Designing a minibinder against a DUF2442 domain-containing protein

The target is a DUF2442 domain-containing protein from a gammaproteobacterium of uncertain classification, and the sequence used may be just one domain of it.

Target sequence: MKLQSFQNTGFRFSLLFADGKNIMTDLQPLIGAHISEEDLASVRIDPDWGCLEFRDGAVDIEPATLYRYAANHRANHYDSQAA

Starting binder, 94 residues: GIEYEFGELSLYEIAKEIKKEAKEAGVYIFAVNPKEEKKEVIFSIDVENNEEAMEKVFRFLEKIQKKLGSNFKVKVKAKIYEDYSIIDVFLKKQ

Predicted structure:
């Protein structure tokens, strides 16, 4: 399962996976100990593996882990309450 | 065994060795971040909530702790979910 694309506002990410699923999740619980909000500008997808990378690989989340985390921590609940 | 291998390495080199040790142990680390200004290395583990997977993680952490020796203070924070856990490990150089 590869990460195809993403969009983010701070630690809140919308993740599009190669299977067509688009999952919204808050990545702060997963990566907030590793990077600051300023470091988020470094985010990119590794074209070879589809890993979500920050700070040139200091954080390097494999797609399977990202998918599993995102599927279990959907921001839909958070967005629903805000609406 | 050799109690000081990690103690003389840079934080960057320690982070590389942690990734190598985790791969050999079958422990999945999704983030390793050497923070030179804070004199610490932070890494995070994604582990299934079953006995076999958790035992691998405990053995790995014991090995890392022994290799660090007295040069580092080790702090562990676990977030336990229904089917898996996220374990954050903070290694602060003394």
């Amino acid at each position: 399962m590869k990460l195809q694309s993403f969009q983010n506002t701070g630690f809140r990410f919308s993740l599009l996976f190669a299977d067509g699923k688009n999952i919204m999740t808050d990545l702060q619980p997963l990566i907030g100990a590793h990077i600051s909000e300023e470091d988020l500008a470094s985010v990119r997808i590794d074209p070879d593996w589809g890993c979500l990378e920050f700070r040139d690989g200091a954080v390097d989340i494999e797609p399977a882990t990202l998918y599993r985390y995102a599927a279990n921590h959907r921001a839909n609940h958070y967005d629903s309450q805000a609406a | 065994g050799i109690e000081y291998e990690f103690g003389e390495l840079s934080l960057y080199e320690i982070a590389k060795e942690i990734k190598k040790e985790a791969k050999e142990a079958g422990v999945y680390i999704f983030a390793v971040n050497p923070k030179e200004e804070k004199k610490e290395v932070i890494f995070s583990i994604d582990v299934e909530n079953n006995e076999e997977a958790m035992e691998k993680v405990f053995r790995f952490l014991e090995k890392i702790q022994k290799k660090l020796g007295s040069n580092f203070k080790v702090k562990v924070k676990a977030k336990i979910y229904e089917d898996y856990s996220i374990i954050d490990v903070f290694l602060k150089k003394q």

The site on the target spans a helical patch (P29, L30, A33, H34), a strand (A58 to I61) followed by E62, and a second helix (T65, R68, Y69, N72) ending near H73. The binder faces it mainly with its strands. Nothing here was measured: all structures and outcomes are computer predictions. Each design is made from, and compared with, the best one so far, called the parent sequence. Substitutions always refer to the binder.

1. A31G removes a methyl group from the binder's first strand, where it rests against target H34 and V59. Per the model, this probably impairs recognition of the target. The complex can no longer be placed reliably, perhaps because glycine both leaves a gap and loosens the strand. A31 stays.

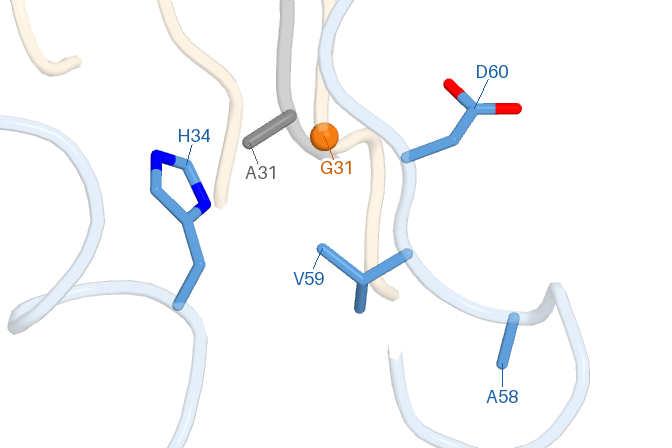
A31G near target H34, A58, V59 and D60, with the old side chain in gray, the new one in orange and target residues in blue. Dashes in these pictures mark polar contacts in a single prediction; a bond that most other predictions lack is treated as absent in the text.

2. D46S, E48K and Y81K come together. On the second strand, D46 touches target T65, and both acids form salt bridges with target R68; loop residue Y81 lies against target H73. The predicted binding verdict is worse, and the design is dropped. No dependable arrangement emerges. Replacing the acids and putting a positive charge near an arginine plausibly hurts, though Y81K may contribute.

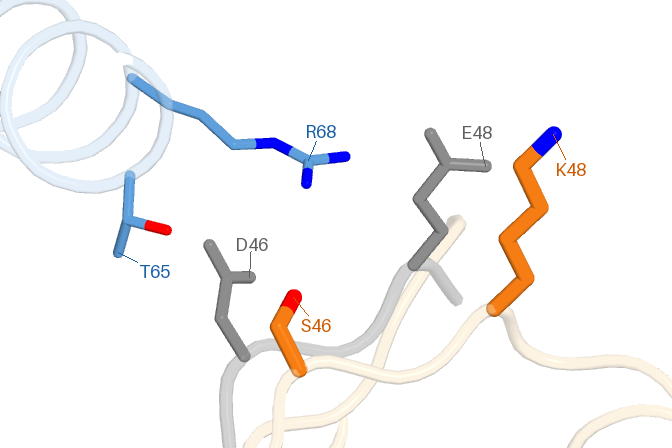
D46S and E48K with target T65 and R68.

3. Y28L, N33S and E48F alter a loop and two strands. Y28 contacts target T65 and hydrogen-bonds to the backbone of target E62, N33 touches target H34 and bonds to R55, and E48 pairs with target R68. Carrying all three, the binder is expected to attach more firmly, and this becomes the parent sequence. S33 now hydrogen-bonds to target H34, while L28 and F48 only graze the target. Binder F30 shifts its backbone bond from target D60 to E62, as binder A31 and V32 lose their holds on the target strand. The shift may help, but no single substitution can be credited.

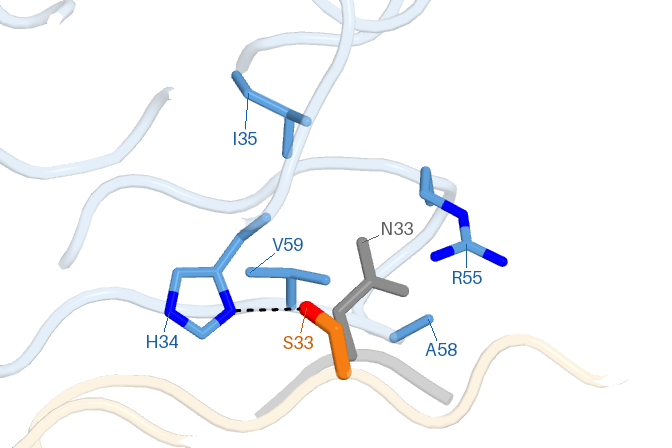
N33S among target H34, I35, R55, A58 and V59.

4. S33H enlarges the first-strand serine that touches and hydrogen-bonds to target H34. The model suggests that recognition is severely impaired. With no reliable complex to inspect, the likeliest explanation is that a ring is too bulky for a spot that accommodates serine or asparagine. S33 is kept.

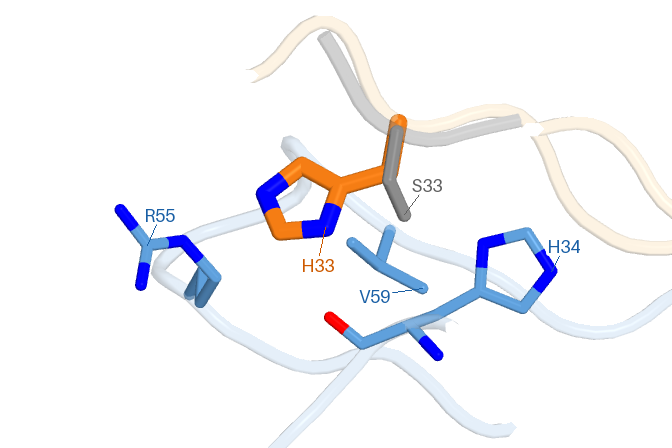
S33H beside target H34, R55 and V59.

5. L28H, V32I and K35F are combined. L28 brushes target E62 and T65, V32 brushes target H34, A58 and V59, and K35 leans on target H34 while bonding to the backbone of A33 and H34. Predicted binding worsens, so the parent sequence stands. H28 and I32 remain marginal, F35 touches target H34 without hydrogen bonds, and binder F30 loses its hold on target E62. Either loss of bonding could be responsible.

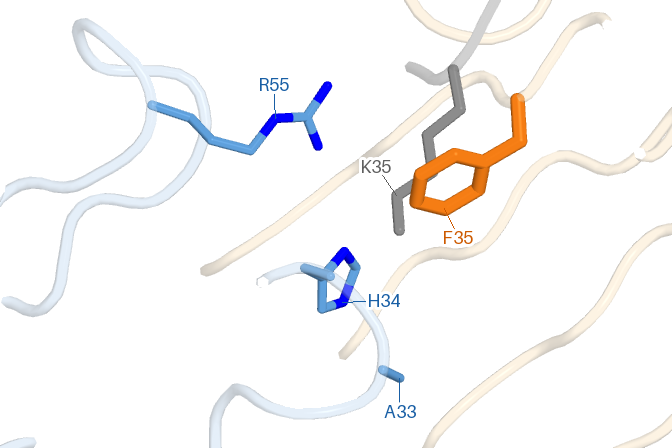
K35F with target A33, H34 and R55.

6. D46M, F48Y and Y81V change the side facing the target's second helix. D46 bonds to target T65 and R68, F48 skims R68, and Y81 rests on target H73. With these substitutions, the binder should attach far less firmly, according to the model, and they are discarded. Its position becomes uncertain. Methionine cannot reproduce the aspartate's polar bonds, a reasonable suspect, although the other changes are not cleared.

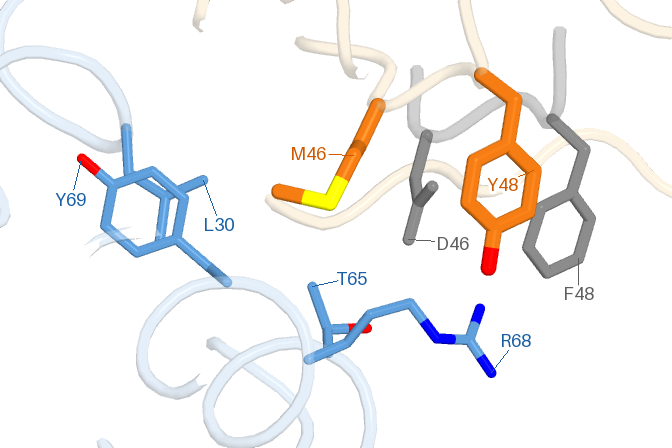
D46M and F48Y near target L30, T65, R68 and Y69.

7. D46Q alone replaces the aspartate that hydrogen-bonds to target T65 and forms a salt bridge with target R68. Per the model, it probably weakens recognition. Q46 preserves the T65 contacts, and binder F48 settles against target R68, but the salt bridge is gone. This suggests that the negative charge matters beyond hydrogen bonding. D46 stays.

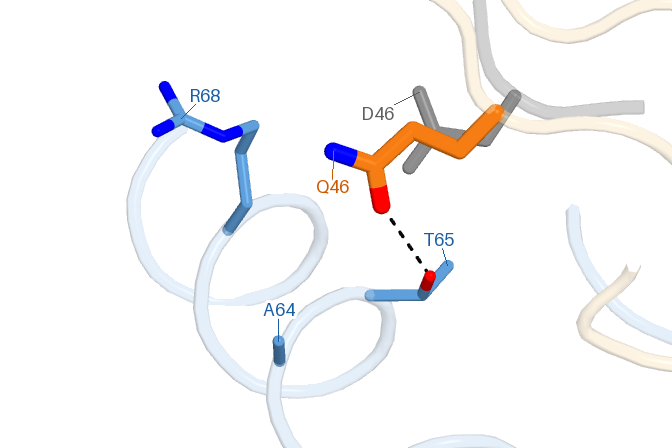
D46Q with target A64, T65 and R68.

8. L28I, K35R and Y81H replace a light contact with target E62 and T65, a lysine bonded to the backbone of target A33 and H34, and a ring resting on target H73. The computed verdict on binding is much worse, and none is retained. I28 and H81 hardly reach the target, while R35 lies against target R55, where like charges may repel. Binder F30 and Y84 also lose packing, and a new salt bridge from binder K19 to target D60 evidently does not compensate.

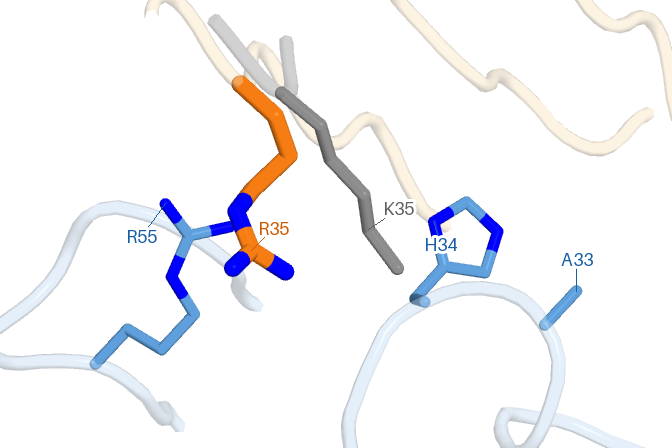
K35R near target A33, H34 and R55.

9. L28G strips the side chain from a loop residue that only grazes target E62 and T65. The binder is predicted to hold less firmly, so L28 remains. G28 makes no lasting contact, and although binder F48 gains contact with target R68, binder F30 loses its backbone bond to target E62. A more flexible loop may fail to position the neighbouring strand.

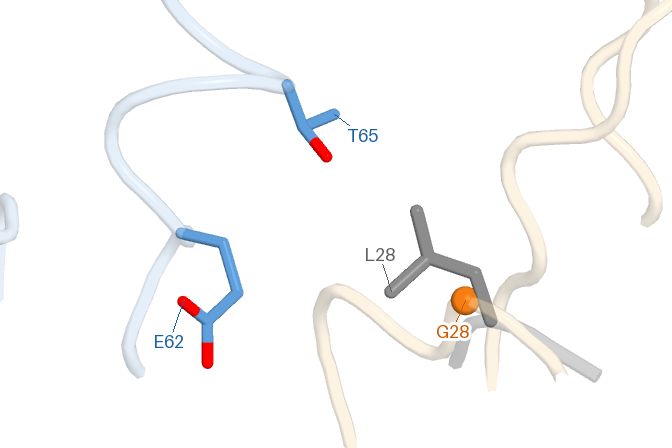
L28G with target E62 and T65.

10. D88Y puts an aromatic ring on the fourth strand, where aspartate scarcely reaches target A33. In the model, this probably enhances recognition, giving a new parent sequence. Y88 lies against target A33 and hydrogen-bonds to the backbone of target P29 and L30. Its reach and hydroxyl group seem to outweigh losses elsewhere: binder K35 and Y84 give up bonds to target H34 and H73, respectively, and binder I42 leaves target A33.

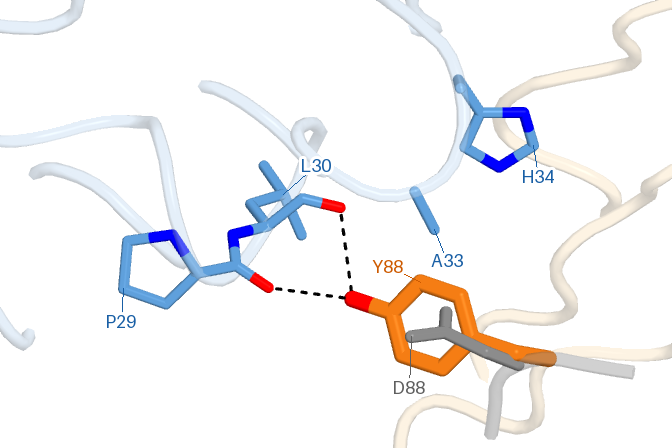
D88Y beside target P29, L30, A33 and H34.

11. E8N changes a loop residue with no persistent target contact. Predicted binding holds about steady. N8 also stays clear of the target, which probably explains the indifference. The parent sequence keeps E8.

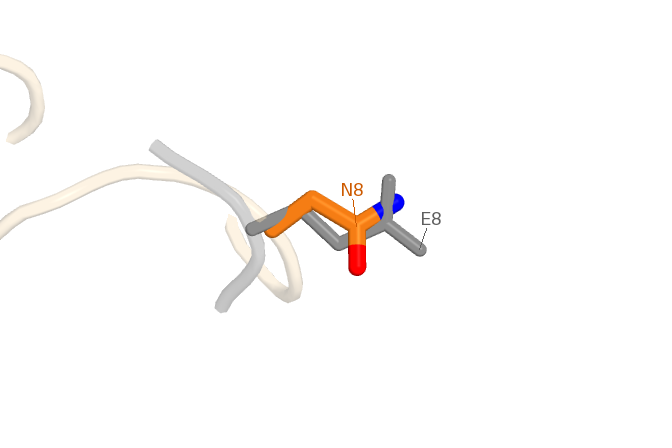
E8N, with no target residue close enough to be drawn.

12. F48D replaces the second-strand phenylalanine that skims target R68. Carrying it, the binder is expected to attach more tightly, and the parent sequence takes it up. D48 forms a salt bridge with target R68, and binder Y84 gains contact with target N72. An acid appears to suit this arginine better than a ring does, so design 3 may have advanced despite E48F. A favorable combination can hide an unhelpful member.

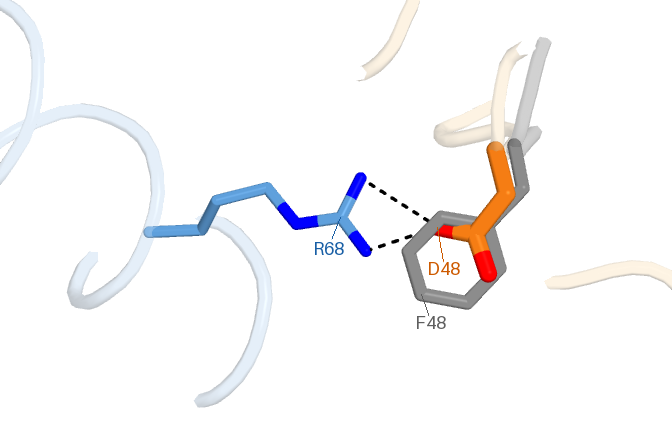
F48D with target R68.

13. V32I, now alone, lengthens a first-strand side chain that brushes target H34, A58 and V59. The model indicates that recognition is probably left intact, and V32 stays. I32 still only grazes target H34 and A58. Although the parent sequence has changed since design 5, this hints that the other substitutions caused that decline.

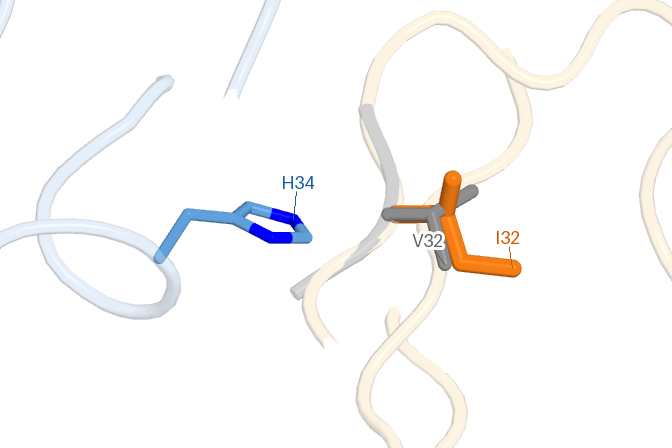
V32I next to target H34.

14. Y88I replaces the tyrosine that covers target A33 and bonds to the backbone of target P29 and L30. Predicted binding worsens sharply, and Y88 is retained. I88 hardly reaches target A33, binder K79 loses its bond to target P29, and added packing elsewhere does not make up the difference. Together with design 10, this suggests that hydrophobicity alone is insufficient: the position needs tyrosine's reach, its hydroxyl, or both.

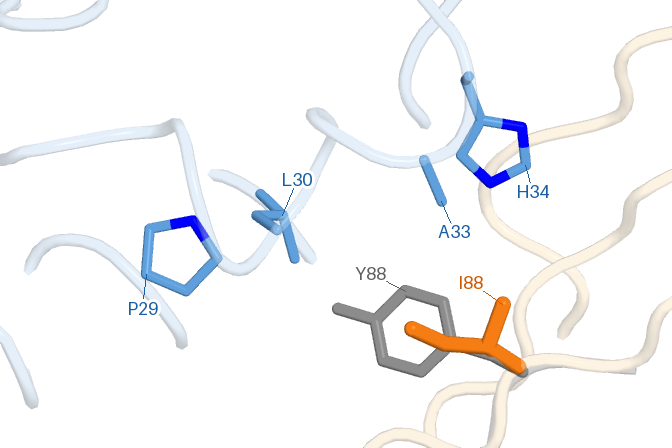
Y88I near target P29, L30, A33 and H34.

15. I42T, D48P and Y81H alter residues that contact target H34, R68 and H73, respectively. The resulting binder is predicted to attach less firmly and is set aside. T42 still touches target H34, but P48 and H81 lose their partners. Binder Y84 and I86 also part from target N72 and L30, despite gains along the first strand. Losing the salt bridge and placing proline in a strand are plausible causes, though neither is isolated.

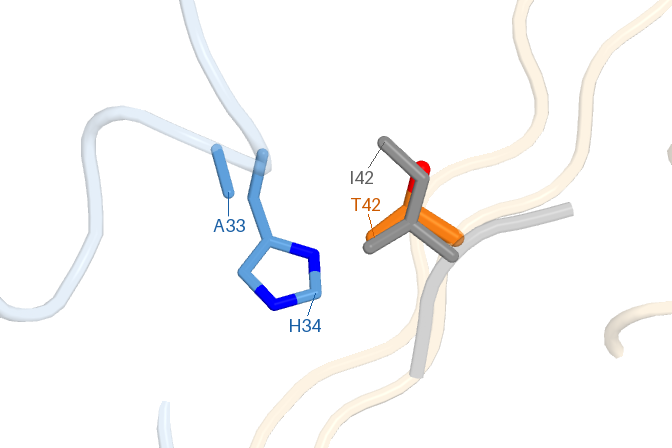
I42T with target A33 and H34.

16. F30V, P34W and I86E affect the first and fourth strands. Binder F30 rests on target L30 and T65 and shares a backbone bond with target E62, binder P34 grazes target R55, and I86 touches target L30. Per the model, recognition is probably badly impaired, and the design is rejected. No trustworthy complex results. Shrinking one partner of target L30 and charging another could spoil that greasy contact, but the tryptophan may also matter.

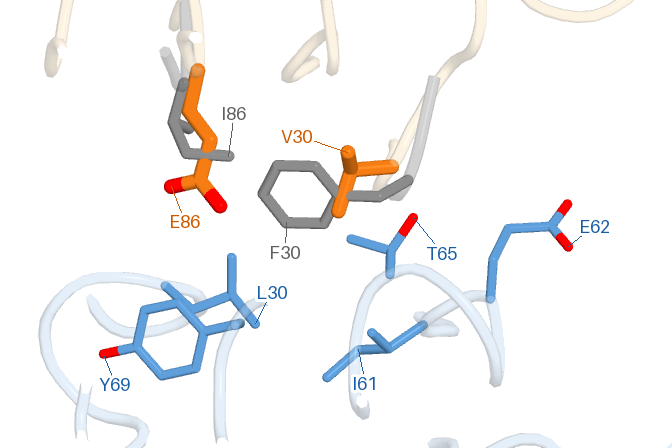
F30V and I86E among target L30, I61, E62, T65 and Y69.

17. P34V replaces the first-strand proline that just reaches target R55. The predicted binding verdict is improved, and the substitution is adopted. Contacts do not explain this: V34 has no steady partner, and binder K35 and K79 lose bonds to the backbone of target A33 and P29, respectively. Valine may simply suit the strand better than proline does.

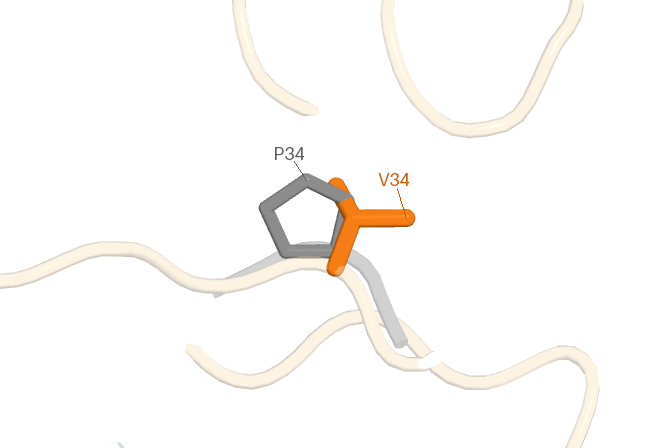
P34V, with no target residue near enough to be shown.

Design 17 is the best overall, carrying Y28L, N33S, P34V, E48D and D88Y. It is predicted to bind far better than the starting design, with a confidently modelled interface.

Final binder: GIEYEFGELSLYEIAKEIKKEAKEAGVLIFAVSVKEEKKEVIFSIDVDNNEEAMEKVFRFLEKIQKKLGSNFKVKVKAKIYEDYSIIYVFLKKQ

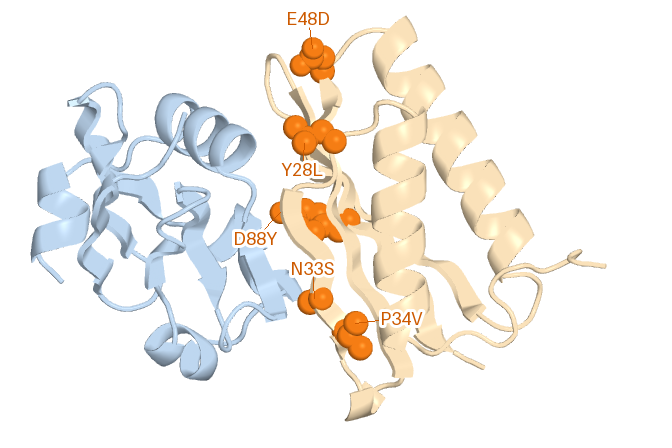
The whole final complex, with the target in pale blue, the binder in pale orange and side chains that differ from the start as orange spheres.

At the target's first helical patch, the predictions favor tyrosine at binder position 88, bonding to the backbone of target P29 and L30, with binder F30, I86 and F90 supplying nonpolar cover for target L30 and A33. Around target H34, they favor small side chains, alanine at binder position 31 and a hydrogen-bonding serine at 33; binder K35, I42 and S44 complete that contact. Binder F30 also ties its backbone to target E62.

At the second helix, the predictions favor aspartates at binder positions 46 and 48, facing target R68. Binder Y81 and Y84 meet the helix end around target H73, although neither is tested alone. Away from steady contact, valine is preferred to proline at binder position 34.

The predictions disfavor glycine at binder positions 28 and 31, histidine's bulk at 33, loss of the acids facing target R68, and a shorter, purely nonpolar side chain at 88. On weaker evidence from combined substitutions, they also argue against placing a charge beside target L30 or an arginine beside target R55.